User: My target is a fimbrial protein from Gammaproteobacteria: MRSSSAIPVRACRTHPVLPISAGVLVCQKTWLRASLLGLGIATSYFPLAANAVLTQVMTQRVVVHAVAVASACRVVVEGDSVGSNRLSFGVYNKGTGNAPVARPLTFWLYEEGATIPGCSAFLVSPLASVRFGNLGQLDAGGVITRGAGGHVRVDIRAADPQADYRGAITAQSAQVNYPSAFAAQGRLAFLAKPVALEQASAGEYRGTLSFVVTYN

My starting binder is a nanobody: QVQLQESGGGLVQPGGSLRLSCAASGFTVSEYWVGWFRQAPGKEREFVAASLALAGVTNYADSVKGRFTISTDNAKNTVYLQMNSLNSGDTAVYYCAAADWNVPYRGRQQYYAYWGQGTQVTVSS

Computed backbone of the complex, before any changes:
């Protein structure tokens, strides 16, 4: 703080932190010039620091891994690509107003050794099922993520009209049934979208969603 | 501003074919349920077909299955309805409609938030 505290007889204005002794003349002139230079430097730093902080607060990245735990047939997950169980939602920037983009998630089922989709194992019963989630992977809002601060969830829903449940996959609603003839074709389609991003901190969020494919 | 514009309607003979187009603006068609409803004079509007192109999923009313095909051109942001083997029962105003991917009932008109103005299809000899 620039205090206009008492100035010594030798024009050395002393503040308690600034000595006035033998350096009185050097003190006053040097401090005055240094004060002017310091003010200019401080002004230059302030705008850059503010911009950096605002940019970092604006970006979020969400990733979920879909993990087959058990299946009646061999499962190939198509997340980011065929054979990838990773599903990336890209970068959401709150400052641009972009909405989160939905991403496809497909479970392909194959007979052992087959190169085309199909799962005849389902035909022994009228229904095939996908059951989602182990303890701690789902709550009422969807797939739980961990990372930066906030309650980011991933809303995943079955997309096939033949699915008996097409709402959000949650801890309370985590099973989807299909007619066996449909499921035996070997393609179960889902869409996923991150939610609750607006109130969550910038940074990365990661989740895992286990699933089991069986017949009933 | 979301807009849907149908085109391709007209007069066609029984057994003929027609292709309807629904050009969309203000949203990406592949991320929505986009489909077709029709309304004959004095009748209730009825579901015809819908697709969710991002997921590779289609759904058809029983009365048109095997005769009609829905498809999507993402580059043009347009959904098509190819109608083959037309008969007099297909005469109606056809409406394009869109619903968010997360609605639970894809064949019911109350879940479709956006509608086109309609295009007339007439099947007569």

Where does it sit?

Expert: It covers target strands bearing Pro104, Arg157, Arg187, Leu191 and Lys193, and loops bearing Ala102, Ala159, Pro161 and Arg166, mainly using CDR2 and CDR3. Numbering is sequential along each chain, not an antibody scheme. Every structure and binding effect here is computed rather than measured.

User: Binder Trp33, in CDR1, only grazes target Ala159 and Pro161. Would ordering tryptophan 33 to proline give me a better binder?

Expert: No, a far worse one is predicted, with no reliable placement on the target. Proline may distort the backbone or remove support for neighbouring loops.

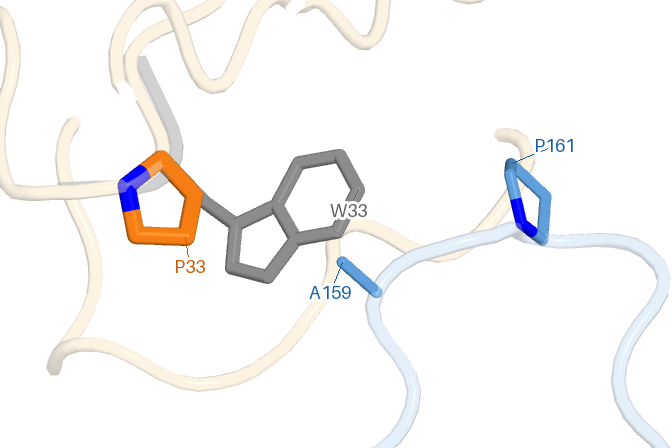
Tryptophan 33 to proline near target Ala159 and Pro161, with the old side chain gray, the new one orange and target residues blue. Each close-up shows one of several predicted models, with close polar atoms joined by dashes; the discussion ignores those that don't recur across predictions.

User: Binder Leu54, in CDR2, rests against target Ala102, Pro104 and Leu191. If I introduce leucine 54 to alanine, does predicted binding go down?

Expert: Yes, it drops sharply in the prediction, and the pose becomes uncertain. Alanine is probably too short to cover this hydrophobic patch.

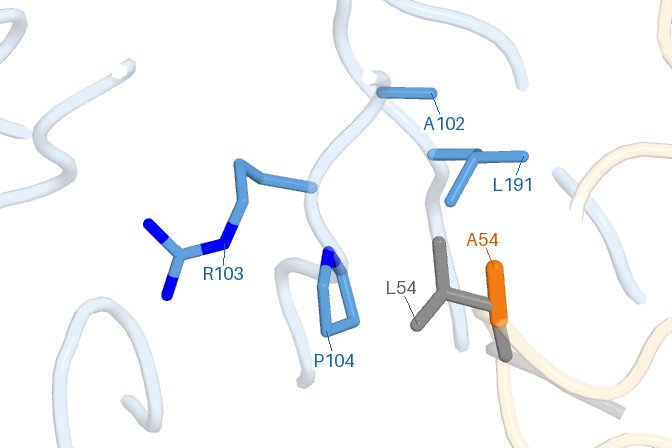
Leucine 54 to alanine beside target Ala102, Pro104 and Leu191.

User: Binder Gln109, in CDR3, has no lasting target contact. Would the glutamine 109 to glutamate variant outcompete the reference, my best design so far?

Expert: Plausibly not; they are predicted to be evenly matched. Glutamate finds no steady partner either, and the reference stays.

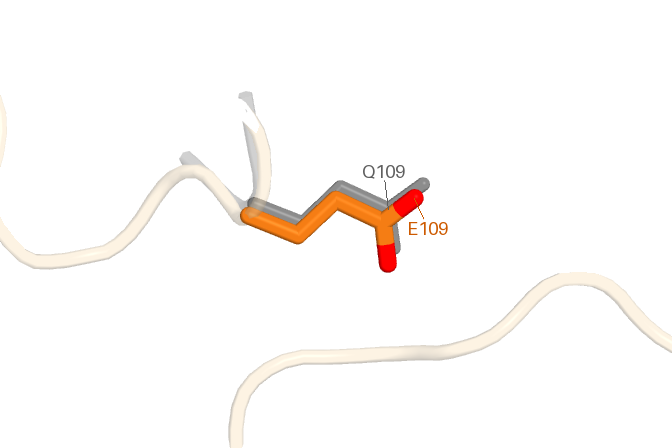
Glutamine 109 to glutamate, with no target residue close enough to draw.

User: Back at the binder leucine touching target Ala102, Pro104 and Leu191, does leucine 54 to valine bind less well than the reference?

Expert: Yes, it is predicted to bind far less well, without a dependable pose. Valine is hydrophobic but may lack the reach.

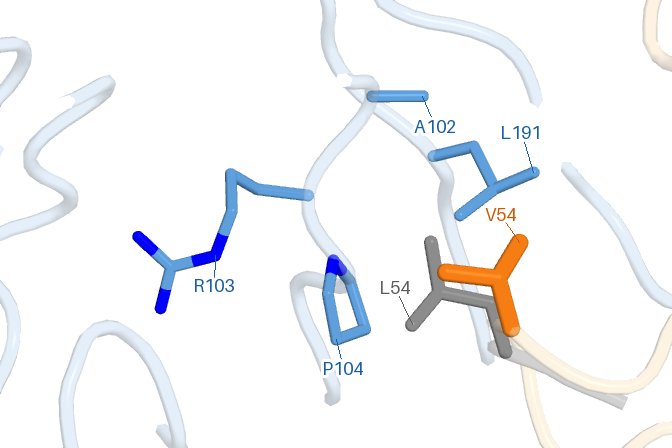
Leucine 54 to valine beside target Ala102, Pro104 and Leu191.

User: Binder Val57, in CDR2, lies against target Ala159, Asp160 and Pro161. Would valine 57 to isoleucine give me a better binder?

Expert: No, a worse one is expected, and its placement is unclear. The extra carbon may crowd this target loop.

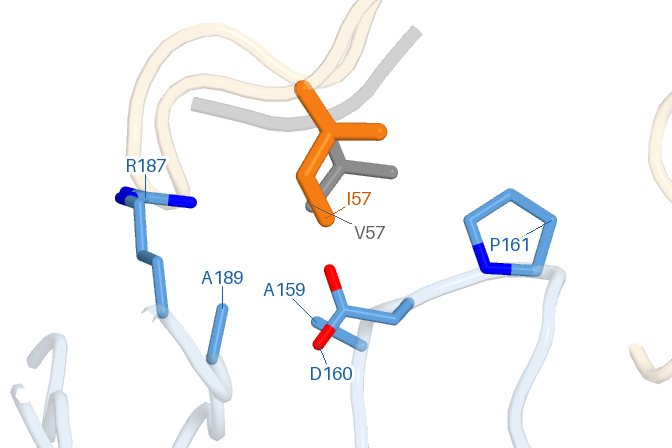
Valine 57 to isoleucine near target Ala159, Asp160 and Pro161.

User: If I introduce leucine 54 to proline, over that patch of target Ala102, Pro104 and Leu191, does binding go down?

Expert: Yes, predicted binding drops steeply, and no convincing pose emerges. Proline likely sacrifices reach while constraining the CDR2 backbone.

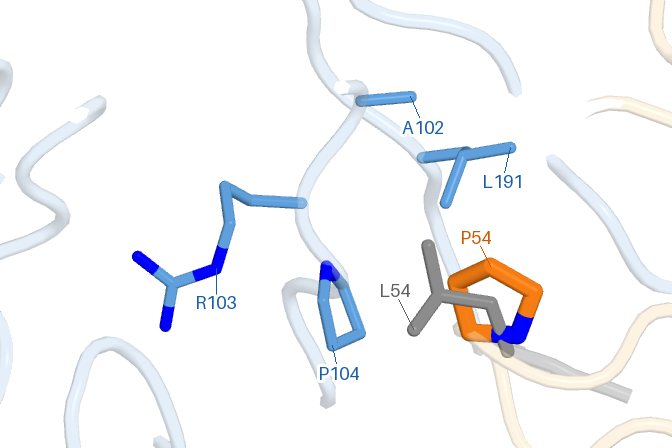
Leucine 54 to proline beside target Ala102, Pro104 and Leu191.

User: Binder Thr58, in CDR2, just brushes target Pro161. Would threonine 58 to arginine outcompete the reference?

Expert: Plausibly not; their computed binding is about equal, so threonine stays. Arginine makes no persistent target contact and probably faces solvent.

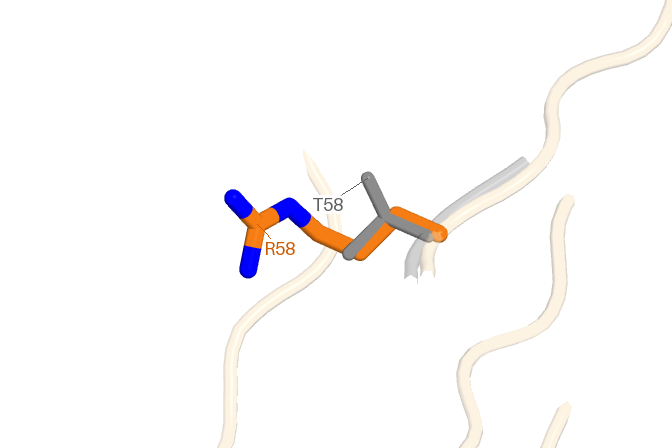
Threonine 58 to arginine, with no target residue close enough to draw.

User: Binder Trp101, in CDR3, presses against target Arg157, Leu191 and Lys193. Does tryptophan 101 to histidine bind less well?

Expert: Yes, far less well by prediction, with no trustworthy pose. The smaller, more polar ring probably cannot span the target's leucine and the hydrocarbon stems of its arginine and lysine.

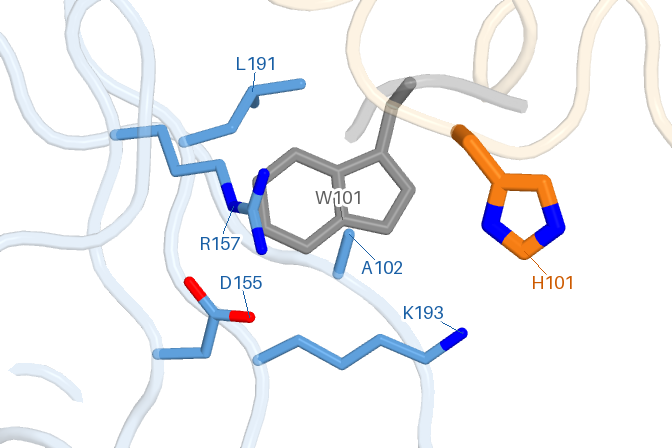
Tryptophan 101 to histidine, laid onto the reference pose, near target Arg157, Leu191 and Lys193.

User: Would leucine 54 to isoleucine, again facing target Ala102, Pro104 and Leu191, give me a better binder?

Expert: No, a far worse one is predicted, and its position is unresolved. Isoleucine matches leucine in size but branches nearer the backbone, suggesting that shape matters as well as hydrophobicity.

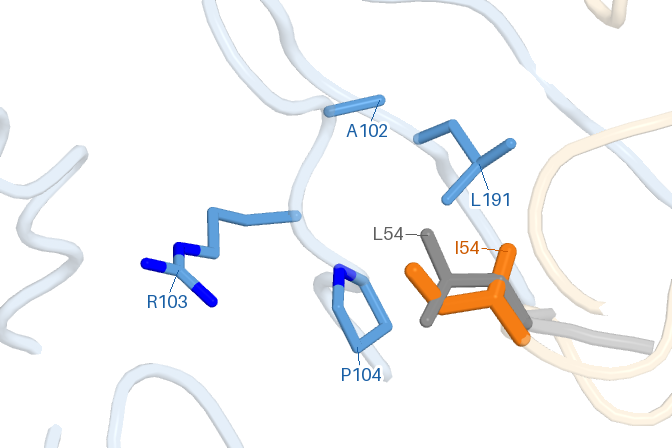
Leucine 54 to isoleucine beside target Ala102, Pro104 and Leu191.

User: Binder Leu52, in CDR2, touches target Leu191. If I introduce leucine 52 to arginine, does binding go down?

Expert: Yes, modelled binding falls greatly, leaving no reliable pose. A long, charged side chain probably fits poorly against this nonpolar surface.

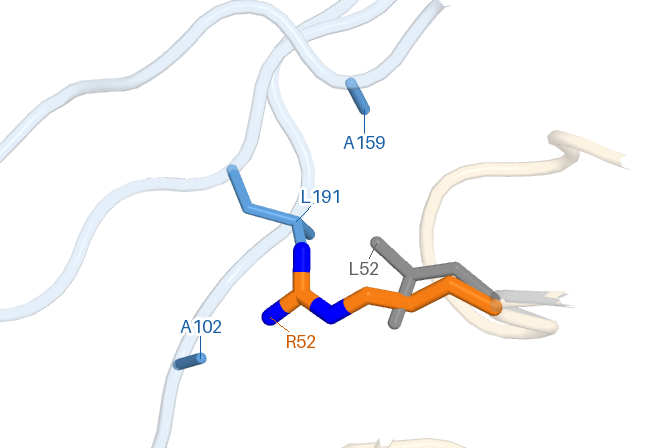
Leucine 52 to arginine, laid onto the reference pose, near target Ala102, Ala159 and Leu191.

User: Binder Ala99, in CDR3, makes no consistent target contact. Would alanine 99 to glutamate outcompete the reference?

Expert: Yes, plausibly it would: predicted binding is far better, and this variant becomes the reference. Glu99 has no steady target contact either. Elsewhere, binder Trp33 and Tyr105 gain packing against target Pro161, and binder Trp101 against target Ala102, while binder Val57 loses target Asp160. The effect may be indirect, through loop conformation, but the contacts do not establish how.

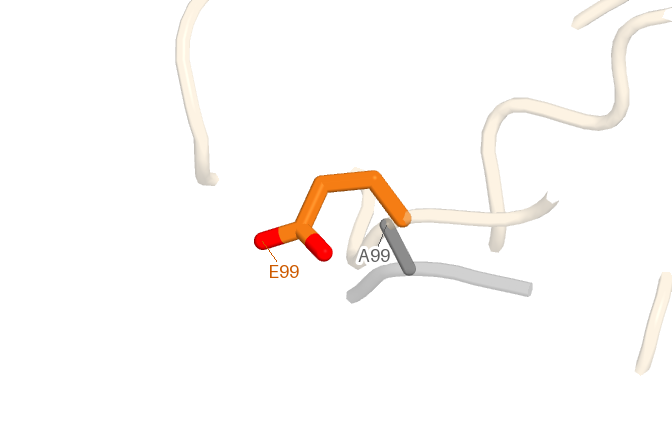
Alanine 99 to glutamate, with no target residue close enough to draw.

User: With Glu99 in place, binder Leu54 still meets target Ala102, Pro104 and Leu191. Does leucine 54 to alanine bind less well than this reference?

Expert: Yes, it is predicted to bind less well. Alanine keeps target Leu191 but loses Ala102 and Pro104, supporting the idea that leucine bridges the patch.

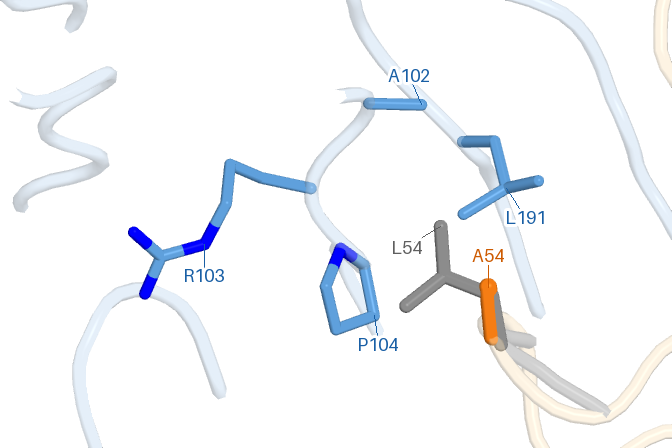
Leucine 54 to alanine beside target Ala102, Arg103, Pro104 and Leu191.

User: Would leucine 52 to tryptophan, where the binder touches target Leu191, give me a better binder?

Expert: No, a far worse one is expected, with no settled placement. The double ring is probably too bulky.

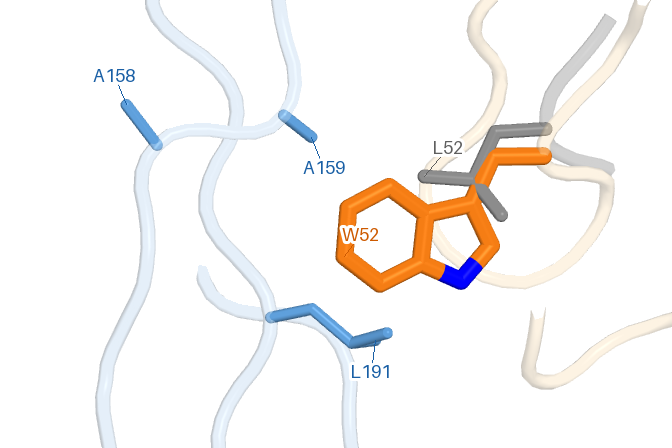
Leucine 52 to tryptophan near target Ala158, Ala159 and Leu191.

User: Binder Ala55, in CDR2, touches target Leu191 and has a backbone hydrogen bond to target Arg187. With alanine 55 to tyrosine, does binding go down?

Expert: Yes, computed binding drops heavily, and the pose is uncertain. The backbone's close approach likely leaves no room for a ring.

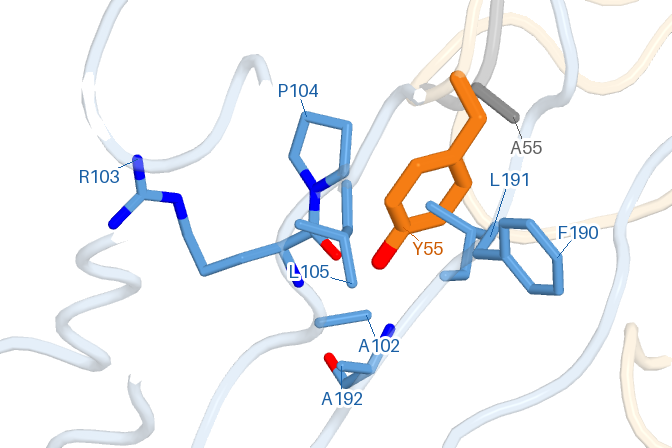
Alanine 55 to tyrosine, laid onto the reference pose, near target Pro104, Phe190 and Leu191.

User: Binder Tyr32, in CDR1, has no stable target contact. Would tyrosine 32 to glutamate outcompete the reference?

Expert: Yes, plausibly; it is predicted to bind better, so Glu32 joins Glu99 in the reference. It has no stable target contact itself. However, binder Glu31 now meets target Ala102, binder Leu52 reaches target Ala159, and binder Trp101 hydrogen-bonds to target Asp155 while leaving Ala102. Binder Ala55 loses target Leu191, and binder Asn102 loses its backbone hydrogen bond to target Arg157. The benefit may come from this resettling.

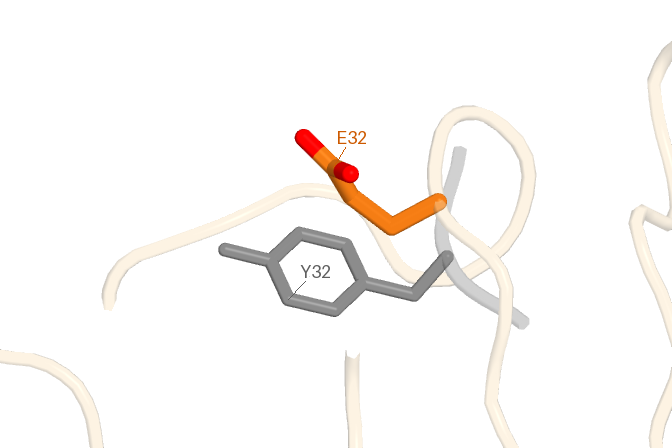
Tyrosine 32 to glutamate, with no target residue close enough to draw.

User: Binder Glu31, in CDR1, now rests on target Ala102. Does glutamate 31 to leucine bind less well?

Expert: Yes, far less well in the prediction. Leucine touches target Val101 instead, while binder Leu54 gains target Arg103 and binder Ala55 regains target Leu191. These contacts do not explain the loss; perhaps glutamate's charge suits nearby target Lys193.

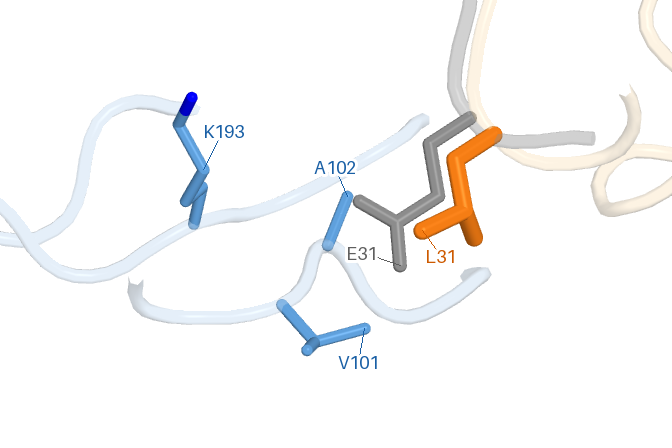
Glutamate 31 to leucine near target Val101, Ala102 and Lys193.

User: Binder Leu52 now lies against target Ala159 and Leu191. Would leucine 52 to phenylalanine give me a better binder?

Expert: No, a far worse one is predicted. The pose shifts, and phenylalanine keeps only target Leu191. Binder Glu31 loses target Ala102, though binder Ala55 regains target Leu191. The rigid ring probably displaces the binder.

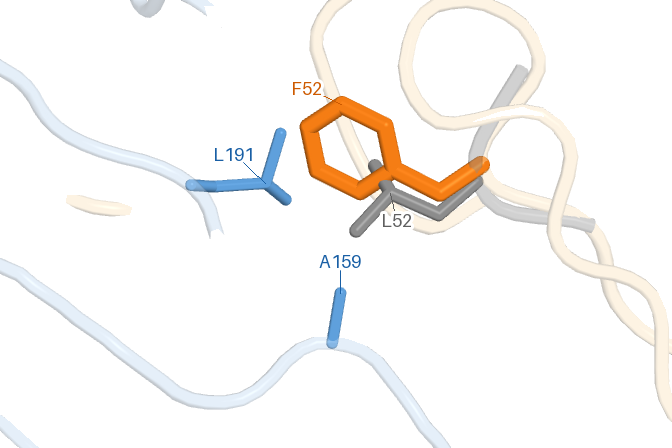
Leucine 52 to phenylalanine near target Ala159 and Leu191.

User: Which design comes out best overall?

Expert: The variant combining alanine 99 to glutamate with tyrosine 32 to glutamate, which is predicted to bind far better than the start and has a confidently modelled interface.

Its sequence is: QVQLQESGGGLVQPGGSLRLSCAASGFTVSEEWVGWFRQAPGKEREFVAASLALAGVTNYADSVKGRFTISTDNAKNTVYLQMNSLNSGDTAVYYCAAEDWNVPYRGRQQYYAYWGQGTQVTVSS

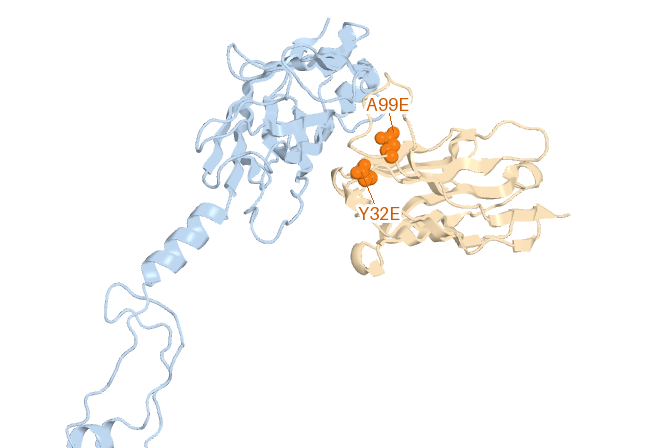
The final complex, with the target pale blue, the binder pale orange and the substituted Glu32 and Glu99 side chains as orange spheres.

User: What does this target want from a binder?

Expert: The predictions favor closely fitted hydrophobic side chains around target Leu191. Binder Leu52 bridges it to target Ala159, and binder Leu54 to target Ala102 and Pro104. Binder Trp101 spreads its broad ring across target Arg157, Leu191 and Lys193, with hydrogen bonds to Asp155 and, through backbone, Arg157.

The binder's small Ala55 and Gly56 make backbone hydrogen bonds to target Arg187, while its Trp33, Val57 and Asn59 meet target Pro161. Binder Tyr105, Arg108 and Gln110 cover the target loop from Asp164 to Gly167, though no substitution tests them.

The predictions also favor glutamate at binder positions 31, 32 and 99, the latter two apparently acting indirectly, and are indifferent to the substitutions tried at 58 and 109. They argue against aromatic rings or arginine at 52, shorter or differently branched residues at 54, added bulk at 55 or 57, proline at 33, leucine at 31 and histidine at 101.